# Fitting a helical minibinder to a DUF6457 protein

One arginine stands out in the binding site of the DUF6457 domain-containing protein from Actinomycetes. On a surface rich in leucine and methionine, it offers the starting 75-residue minibinder a salt bridge, a hydrogen bond and a long side chain to lean against. Every structure and binding outcome here is a computational prediction, and none comes from an assay.

Target sequence: MADHDGRNCSGDKAGKPPASEAEKMRIMHLWLEAVCHELNVDPDLLNDIAQPALGLISDVAHGPSRPGAPMTALALGLATQPGEGREEIASRITRLVQLARTWEAPTP

Starting binder: SNETPSERFVRELAALILESARKFRSGELTREQVVGKMRENVERNFRENPGKIDDFAIKLASLLLFRLGKVLAAN

The predicted pose of the binder on its target:
């Protein structure tokens, strides 16, 4: 379990990258912003649903399939209809989380 | 280079997304072709780097692909 105090066991260790890792992450975030600009996608939309979406991604990667997680996210984007807001997207995320947590691959 | 498999996966995918989105908007690629390119790239990286694509890279790749999906759906 978490070791001693904050459940941040290795304390900021396991989640804290080395200096070069932190720089790579910063560059990746800047790159992500540039990609959104090129794709004409509002980066604030992702902020509205980021927490639920990240939870779904984690559930898929740790349950049904690690490579399935990014493909699930693509499918979630494809399913978005014009005019849908945060609640519709969150509803789909909730349904997919339930699926990911209960899904078992069919046996041959 | 000292690029990890996780870093390479995200870098290659981001570049492929950008190129594919431009070609989709221009009509050079269909929605199905773009999705197929994303699937092939993801499958190859996980197959060639078993156990080496970390959760952070998966999250970043997923956020990028969600945004691409919205672009594809809007057109």
């Amino acid at each position: 379990m978490a070791d001693h105090d904050g459940r941040n066991c290795s304390g900021d260790k396991a989640g804290k990258p080395p200096a070069s890792e932190a720089e790579k992450m910063r560059i990746m975030h800047l790159w992500l912003e540039a990609v959104c600009h090129e794709l004409n996608v509002d980066p604030d939309l992702l902020n509205d649903i980021a927490q639920p979406a990240l939870g779904l991604i984690s559930d898929v990667a740790h349950g049904p399939s690690r490579p399935g997680a990014p493909m699930t996210a693509l499918a979630l984007g494809l399913a978005t209809q014009p005019g849908e807001g945060r609640e519709e997207i969150a509803s789909r995320i909730t349904r997919l989380v339930q699926l990911a947590r209960t899904w078992e691959a069919p046996t041959p | 280079s000292n690029e990890t498999p996780s870093e390479r996966f995200v870098r290659e995918l981001a570049a492929l997304i950008l190129e594919s989105a431009r070609k989709f908007r221009s009509g050079e690629l269909t929605r199905e072709q773009v999705v197929g390119k994303m699937r092939e790239n993801v499958e190859r990286n996980f197959r060639e780097n078993p156990g080496k694509i970390d959760d952070f890279a998966i999250k970043l790749a997923s956020l990028l692909l969600f945004r691409l999906g919205k672009v594809l759906a809007a057109n």

That arginine is the target's R66. It pairs with binder D55, hydrogen-bonds to the backbone of binder I53, and meets binder F46 and I58. The binder's helix 3 supplies most of the interface, with helices 1 and 2 adding further contacts. Each design is made from, and compared with, the incumbent, the best design so far.

## The target's methionines

Q: What happens with R39K+L68M, one edit in helix 2 and one in helix 3?

A: Predicted affinity is about the same, and the starting binder remains the incumbent. Binder K39 rests against the target's M71, which arginine only grazes, while M68 loosens the contact that leucine makes with the target's L74. The changes may offset each other, or neither may matter much.

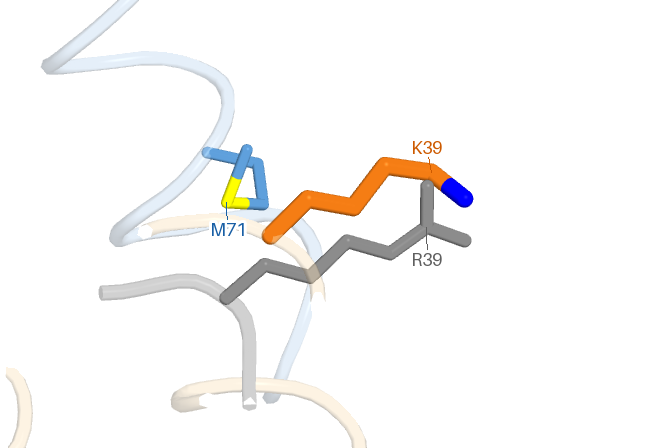
The R39K edit beside target M71, with the old side chain in gray, the new one in orange and the target residue in blue. Dashes in these pictures mark polar contacts in a single prediction; the text follows the consensus of the predictions, so the two can differ.

Q: How does F56A fare, replacing an aromatic side chain in helix 3 with a methyl group?

A: The calculation has no clear preference, so F56 stays. The ring lies against the target's M25 and M28, whereas alanine merely brushes target E21. Binder L64 also loses contact with target V35. The ring apparently contributes less than its contacts suggest.

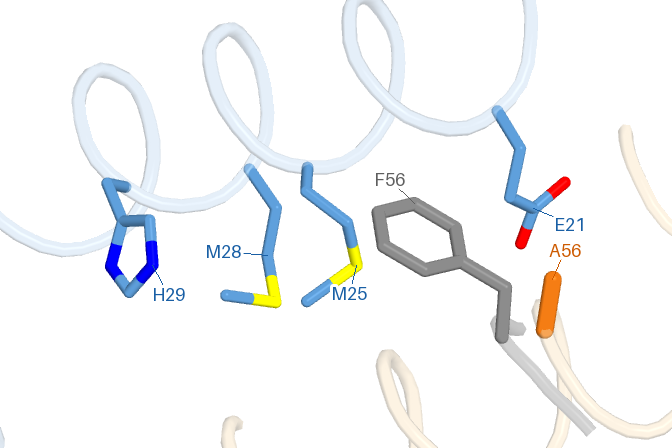
The F56A edit with target E21, M25, M28 and H29.

Q: What about M38I+F56E, which brings a branched side chain to helix 2 and an acid to helix 3?

A: This design ties in silico and is set aside. Binder I38 keeps methionine's contact with target L74 and adds target M71, while binder L18 gains target W31. Glutamate gives up the ring's packing and only skims the target's E21 and M25. Together with the alanine result, this suggests that position 56 is permissive.

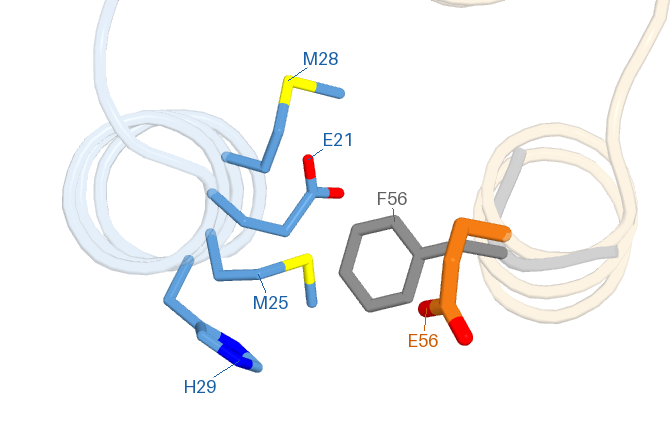
The F56E edit with target E21, M25, M28 and H29.

## Helix 3 and the loop before it

Q: What does K70L do near the end of helix 3?

A: Predicted affinity is higher, and this design becomes the incumbent. The lysine lies against the target's L45, G77 and T80. Leucine keeps the latter two and trades L45 for L46. Elsewhere, binder S62 gains target P70, binder L63 gains target I57, and binder V71 gains target L39. A plausible reading is that this largely nonpolar patch suits a side chain with no charge to desolvate, letting the helix settle more closely.

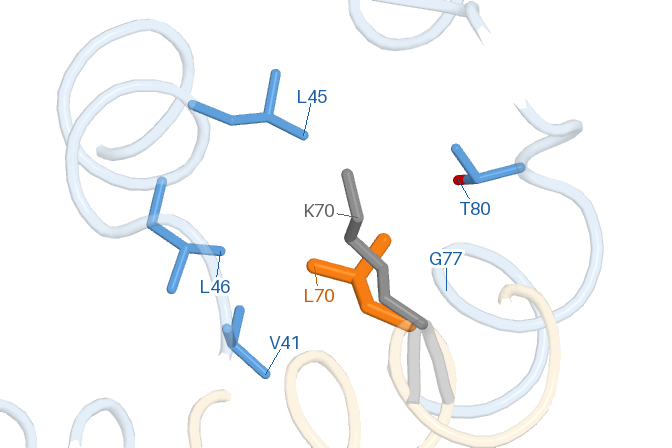
The K70L edit among target V41, L45, L46, G77 and T80.

Q: With L70 carried forward, what follows from I58V?

A: Predicted binding hardly moves, and I58 is retained. Isoleucine presses against the target's R66, while valine, one carbon smaller, makes only glancing contact with target I57, A61, R66, A69 and P70. Close packing here seems dispensable.

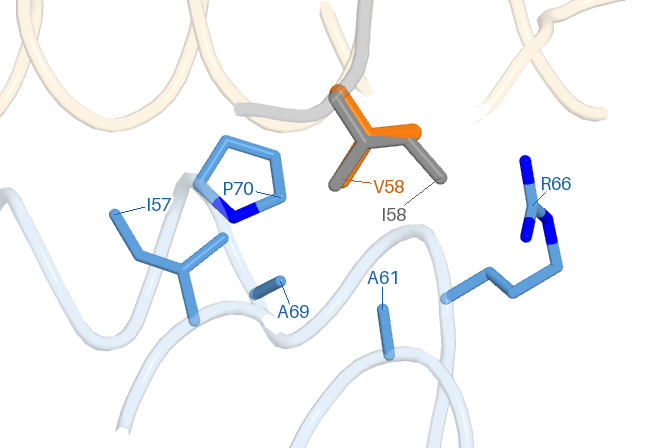
The I58V edit near target I57, A61, R66, A69 and P70.

Q: And the same substitution in the loop, I53V?

A: It comes out level in the calculation and is not kept. Both residues hydrogen-bond to the target's R66 through their backbone, which probably explains why the side chain can change. Binder R25 loses its packing against target L39 at no evident cost.

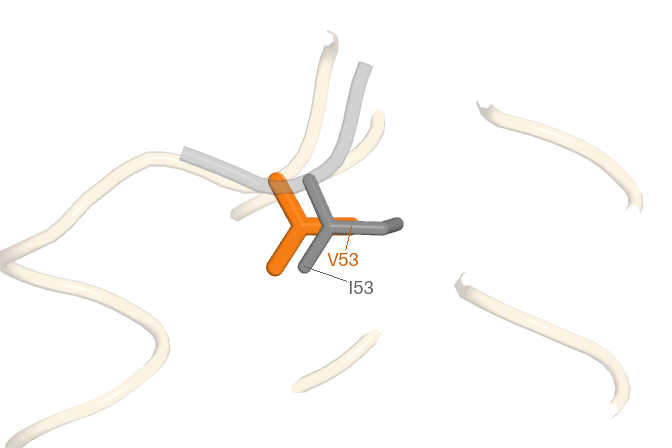
The I53V edit, with no target residue close enough to be drawn.

Q: How does A73L, a larger side chain near the binder's C-terminus, compare?

A: Predicted affinity is far lower, so the binder keeps A73. Alanine sits against the target's L78, but leucine loses that contact and meets target T80, Q81 and P82 instead. The likely lesson is steric: the space beside L78 seems to fit a methyl group and force anything as large as leucine elsewhere.

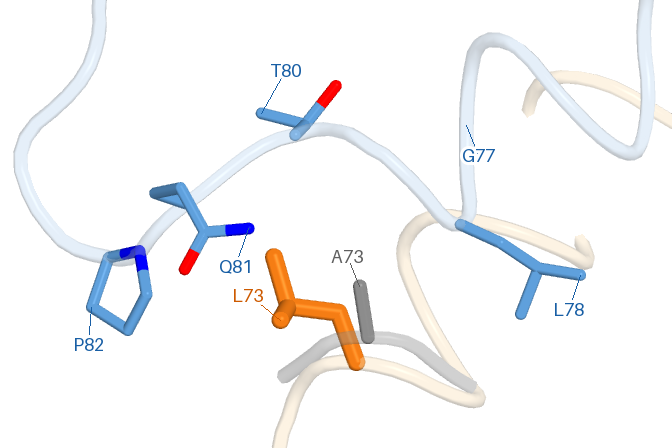
The A73L edit with target G77, L78, T80, Q81 and P82.

Q: What comes of K59L, earlier in helix 3?

A: It underperforms in silico, and K59 stays. Either side chain contacts the target's L54, but with leucine, binder F56 loses target K24, binder S62 loses target P70, and binder L63 loses target L32. Perhaps a long, flexible side chain can cover L54 and leave its charge in water, while branched leucine nudges the helix out of position. The same substitution can thus have opposite effects along one helix.

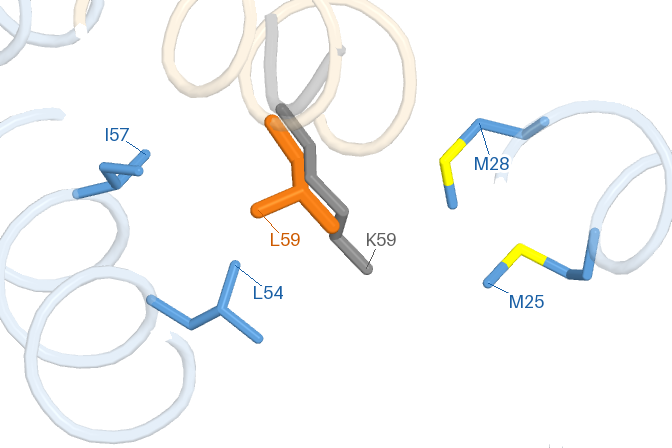
The K59L edit with target M25, M28, L54 and I57.

## The contact faces of helices 2 and 3

Q: What happens when two arginines are replaced together, in R39A+R67I?

A: The pair is favored by the calculation and joins K70L in the new incumbent. Binder A39 still touches target M71, as arginine does in the preceding incumbent. Binder I67 keeps arginine's contacts with target L32, C36 and L46 and adds V35 and V41. Meanwhile, helix 1 loosens, as binder A14, L18 and R25 lose their packing against target W31, E38 and L39, respectively. Isoleucine plausibly suits its nonpolar pocket better than a charged residue, but neither edit is tested alone, so the credit belongs to the pair.

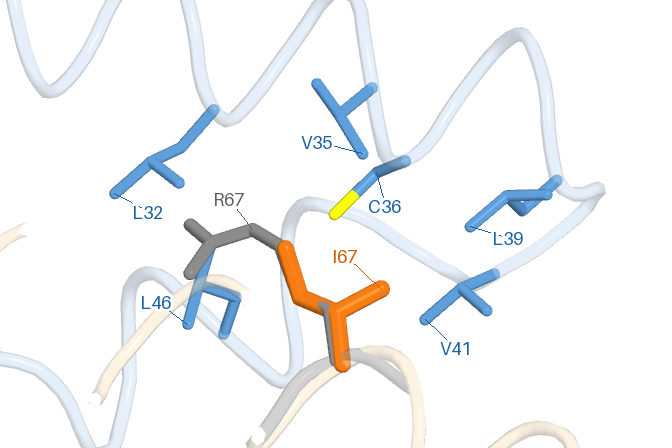
The R67I edit among target L32, V35, C36, L39, V41 and L46.

Q: From this incumbent, where does K59R+L65F lead?

A: Predicted affinity is essentially unchanged, and neither edit is adopted. Arginine covers the target's L54 as lysine does, and F65 adds target M71 to leucine's contacts with P70 and L74. Binder L18 gains target E38 and binder V42 gains target P70, while binder I67 loses target L32. The result fits the idea that position 59 suits a long, basic residue, though the paired edit leaves that uncertain.

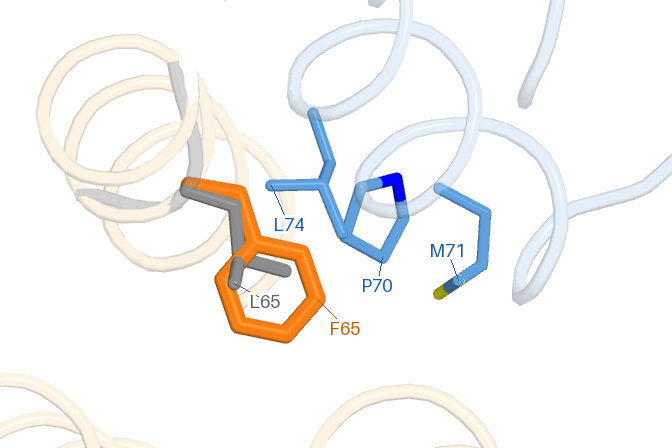
The L65F edit beside target P70, M71 and L74.

Q: What is the effect of F46Y, which adds a hydroxyl to a ring in helix 2?

A: The two designs are about equal in silico, so F46 remains. Both rings rest on the target's R66 and P67, and the hydroxyl finds no evident new partner.

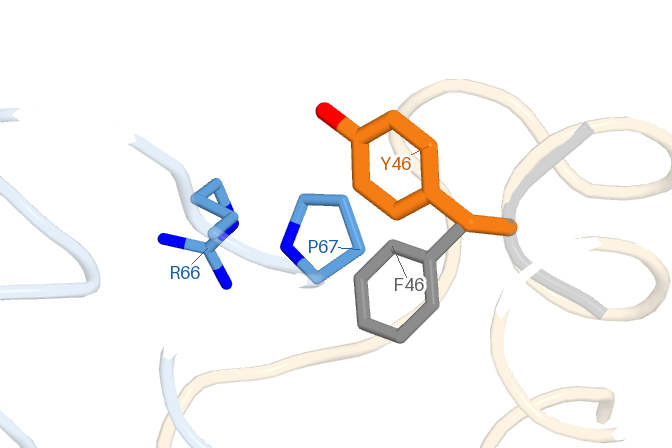
The F46Y edit beside target R66 and P67.

## Around the target's W31 and L39

Q: How does the calculation treat A14S in helix 1?

A: It is neither favored nor disfavored, and A14 stays. Serine sits more closely against the target's W31 than alanine does. Binder L18 gains target E38, while binder I67 loses target L32. These shifts bring no clear net benefit.

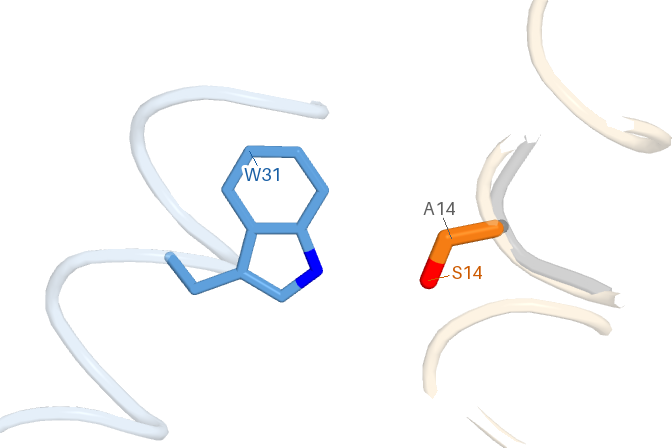
The A14S edit next to target W31.

Q: What if a helix 3 leucine is shortened, as in L60V?

A: Modelled binding holds steady, and the incumbent stands. Leucine spans the target's M28 and L32, whereas valine reaches only M28. Binder L18 again picks up target E38. Other binder residues also cover target L32, which may soften the loss.

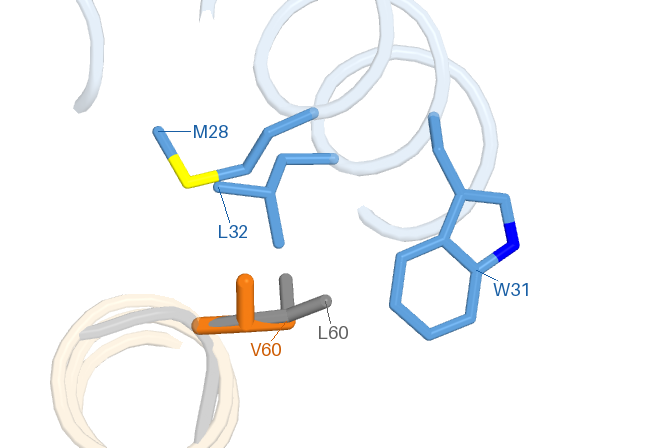
The L60V edit with target M28, W31 and L32.

Q: What results from R25K+A39G, in helices 1 and 2?

A: The pair performs like the incumbent in silico and is not carried forward. Lysine preserves arginine's hydrogen bond to the backbone of target L39, so either donor seems to serve. Glycine gives up most of alanine's contact with target M71, suggesting that little depends on it.

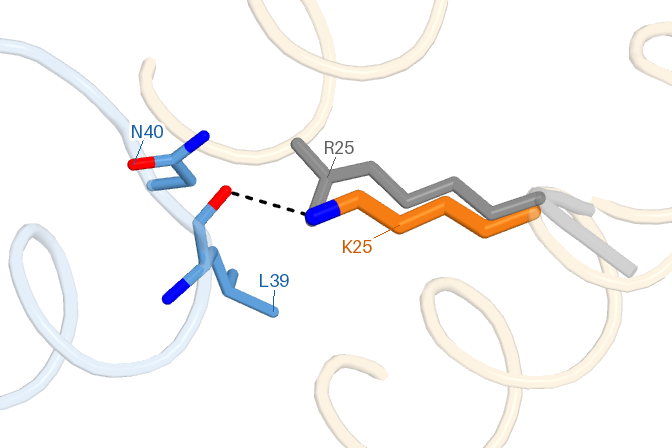
The R25K edit near target L39 and N40.

## Helix 2 and the surface around target L74

Q: What does Q33E, turning an amide into an acid, do in helix 2?

A: Computed affinity stays about where it is, and Q33 is kept. Neither side chain has a lasting contact with the target, which probably explains the indifference. Binder L18 gains target E38 here too.

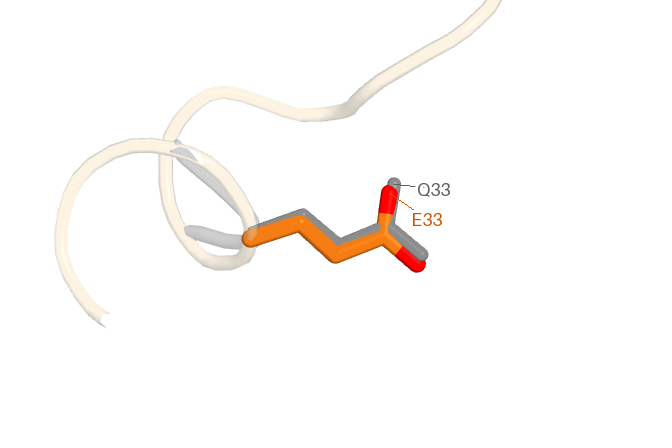
The Q33E edit, with no target residue near enough to be drawn.

Q: And how does L68E fare, placing an acid in helix 3?

A: The calculation finds little difference, so L68 stays. Glutamate lies against the target's L74 just as leucine does, and binder L18 gains target E38. The contacts do not explain why a charge is tolerated here, though glutamate's methylene groups may do the packing while its carboxylate stays in water.

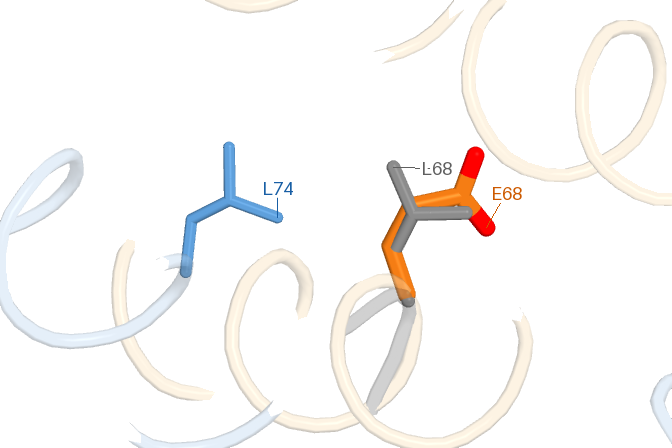
The L68E edit beside target L74.

## The whole interface

The best design is R39A+R67I+K70L. Its predicted affinity is far higher than that of the starting binder, and its interface is modelled with confidence.

Final binder: SNETPSERFVRELAALILESARKFRSGELTREQVVGKMAENVERNFRENPGKIDDFAIKLASLLLFILGLVLAAN

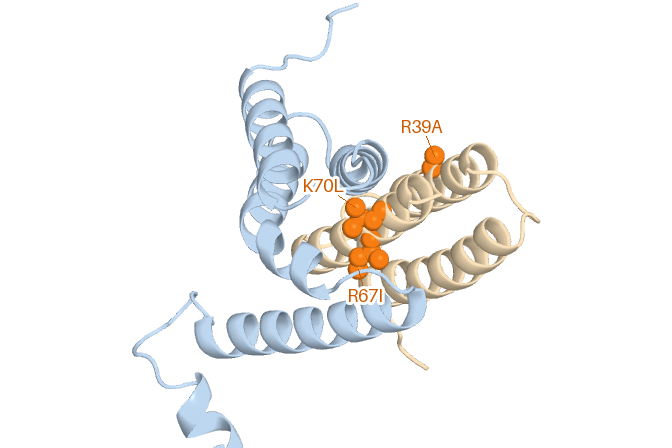
The whole final complex, with the target in pale blue, the binder in pale orange and the side chains changed by R39A+R67I+K70L as orange spheres.

The predictions favor a continuous nonpolar face on helix 3. Binder L63 and L64 meet the target's L32, binder L65 covers target P70 and L74, and binder F66 sits among target L46, I49, A73, L76, G77 and I89. Leucine is favored over lysine at binder position 70, against target G77 and T80. Isoleucine at 67, among target L32, V35, C36, V41 and L46, is favored in combination with alanine at 39.

Around the target's R66, the best design retains an aromatic ring at binder position 46, a backbone hydrogen bond at 53 and an aspartate at 55 that also bonds to target H62. The roles of binder D55, L63, L64 and F66 rest on modelled contacts alone, since no edit tests them.

Binder positions 14, 33, 56, 58, 60 and 68 tolerate the substitutions tried, without predicted gain. The calculation prefers to keep the small alanine at 73, beside target L78, and a long, basic side chain at 59, over target L54. Leucine is the residue to avoid at both, especially at 73.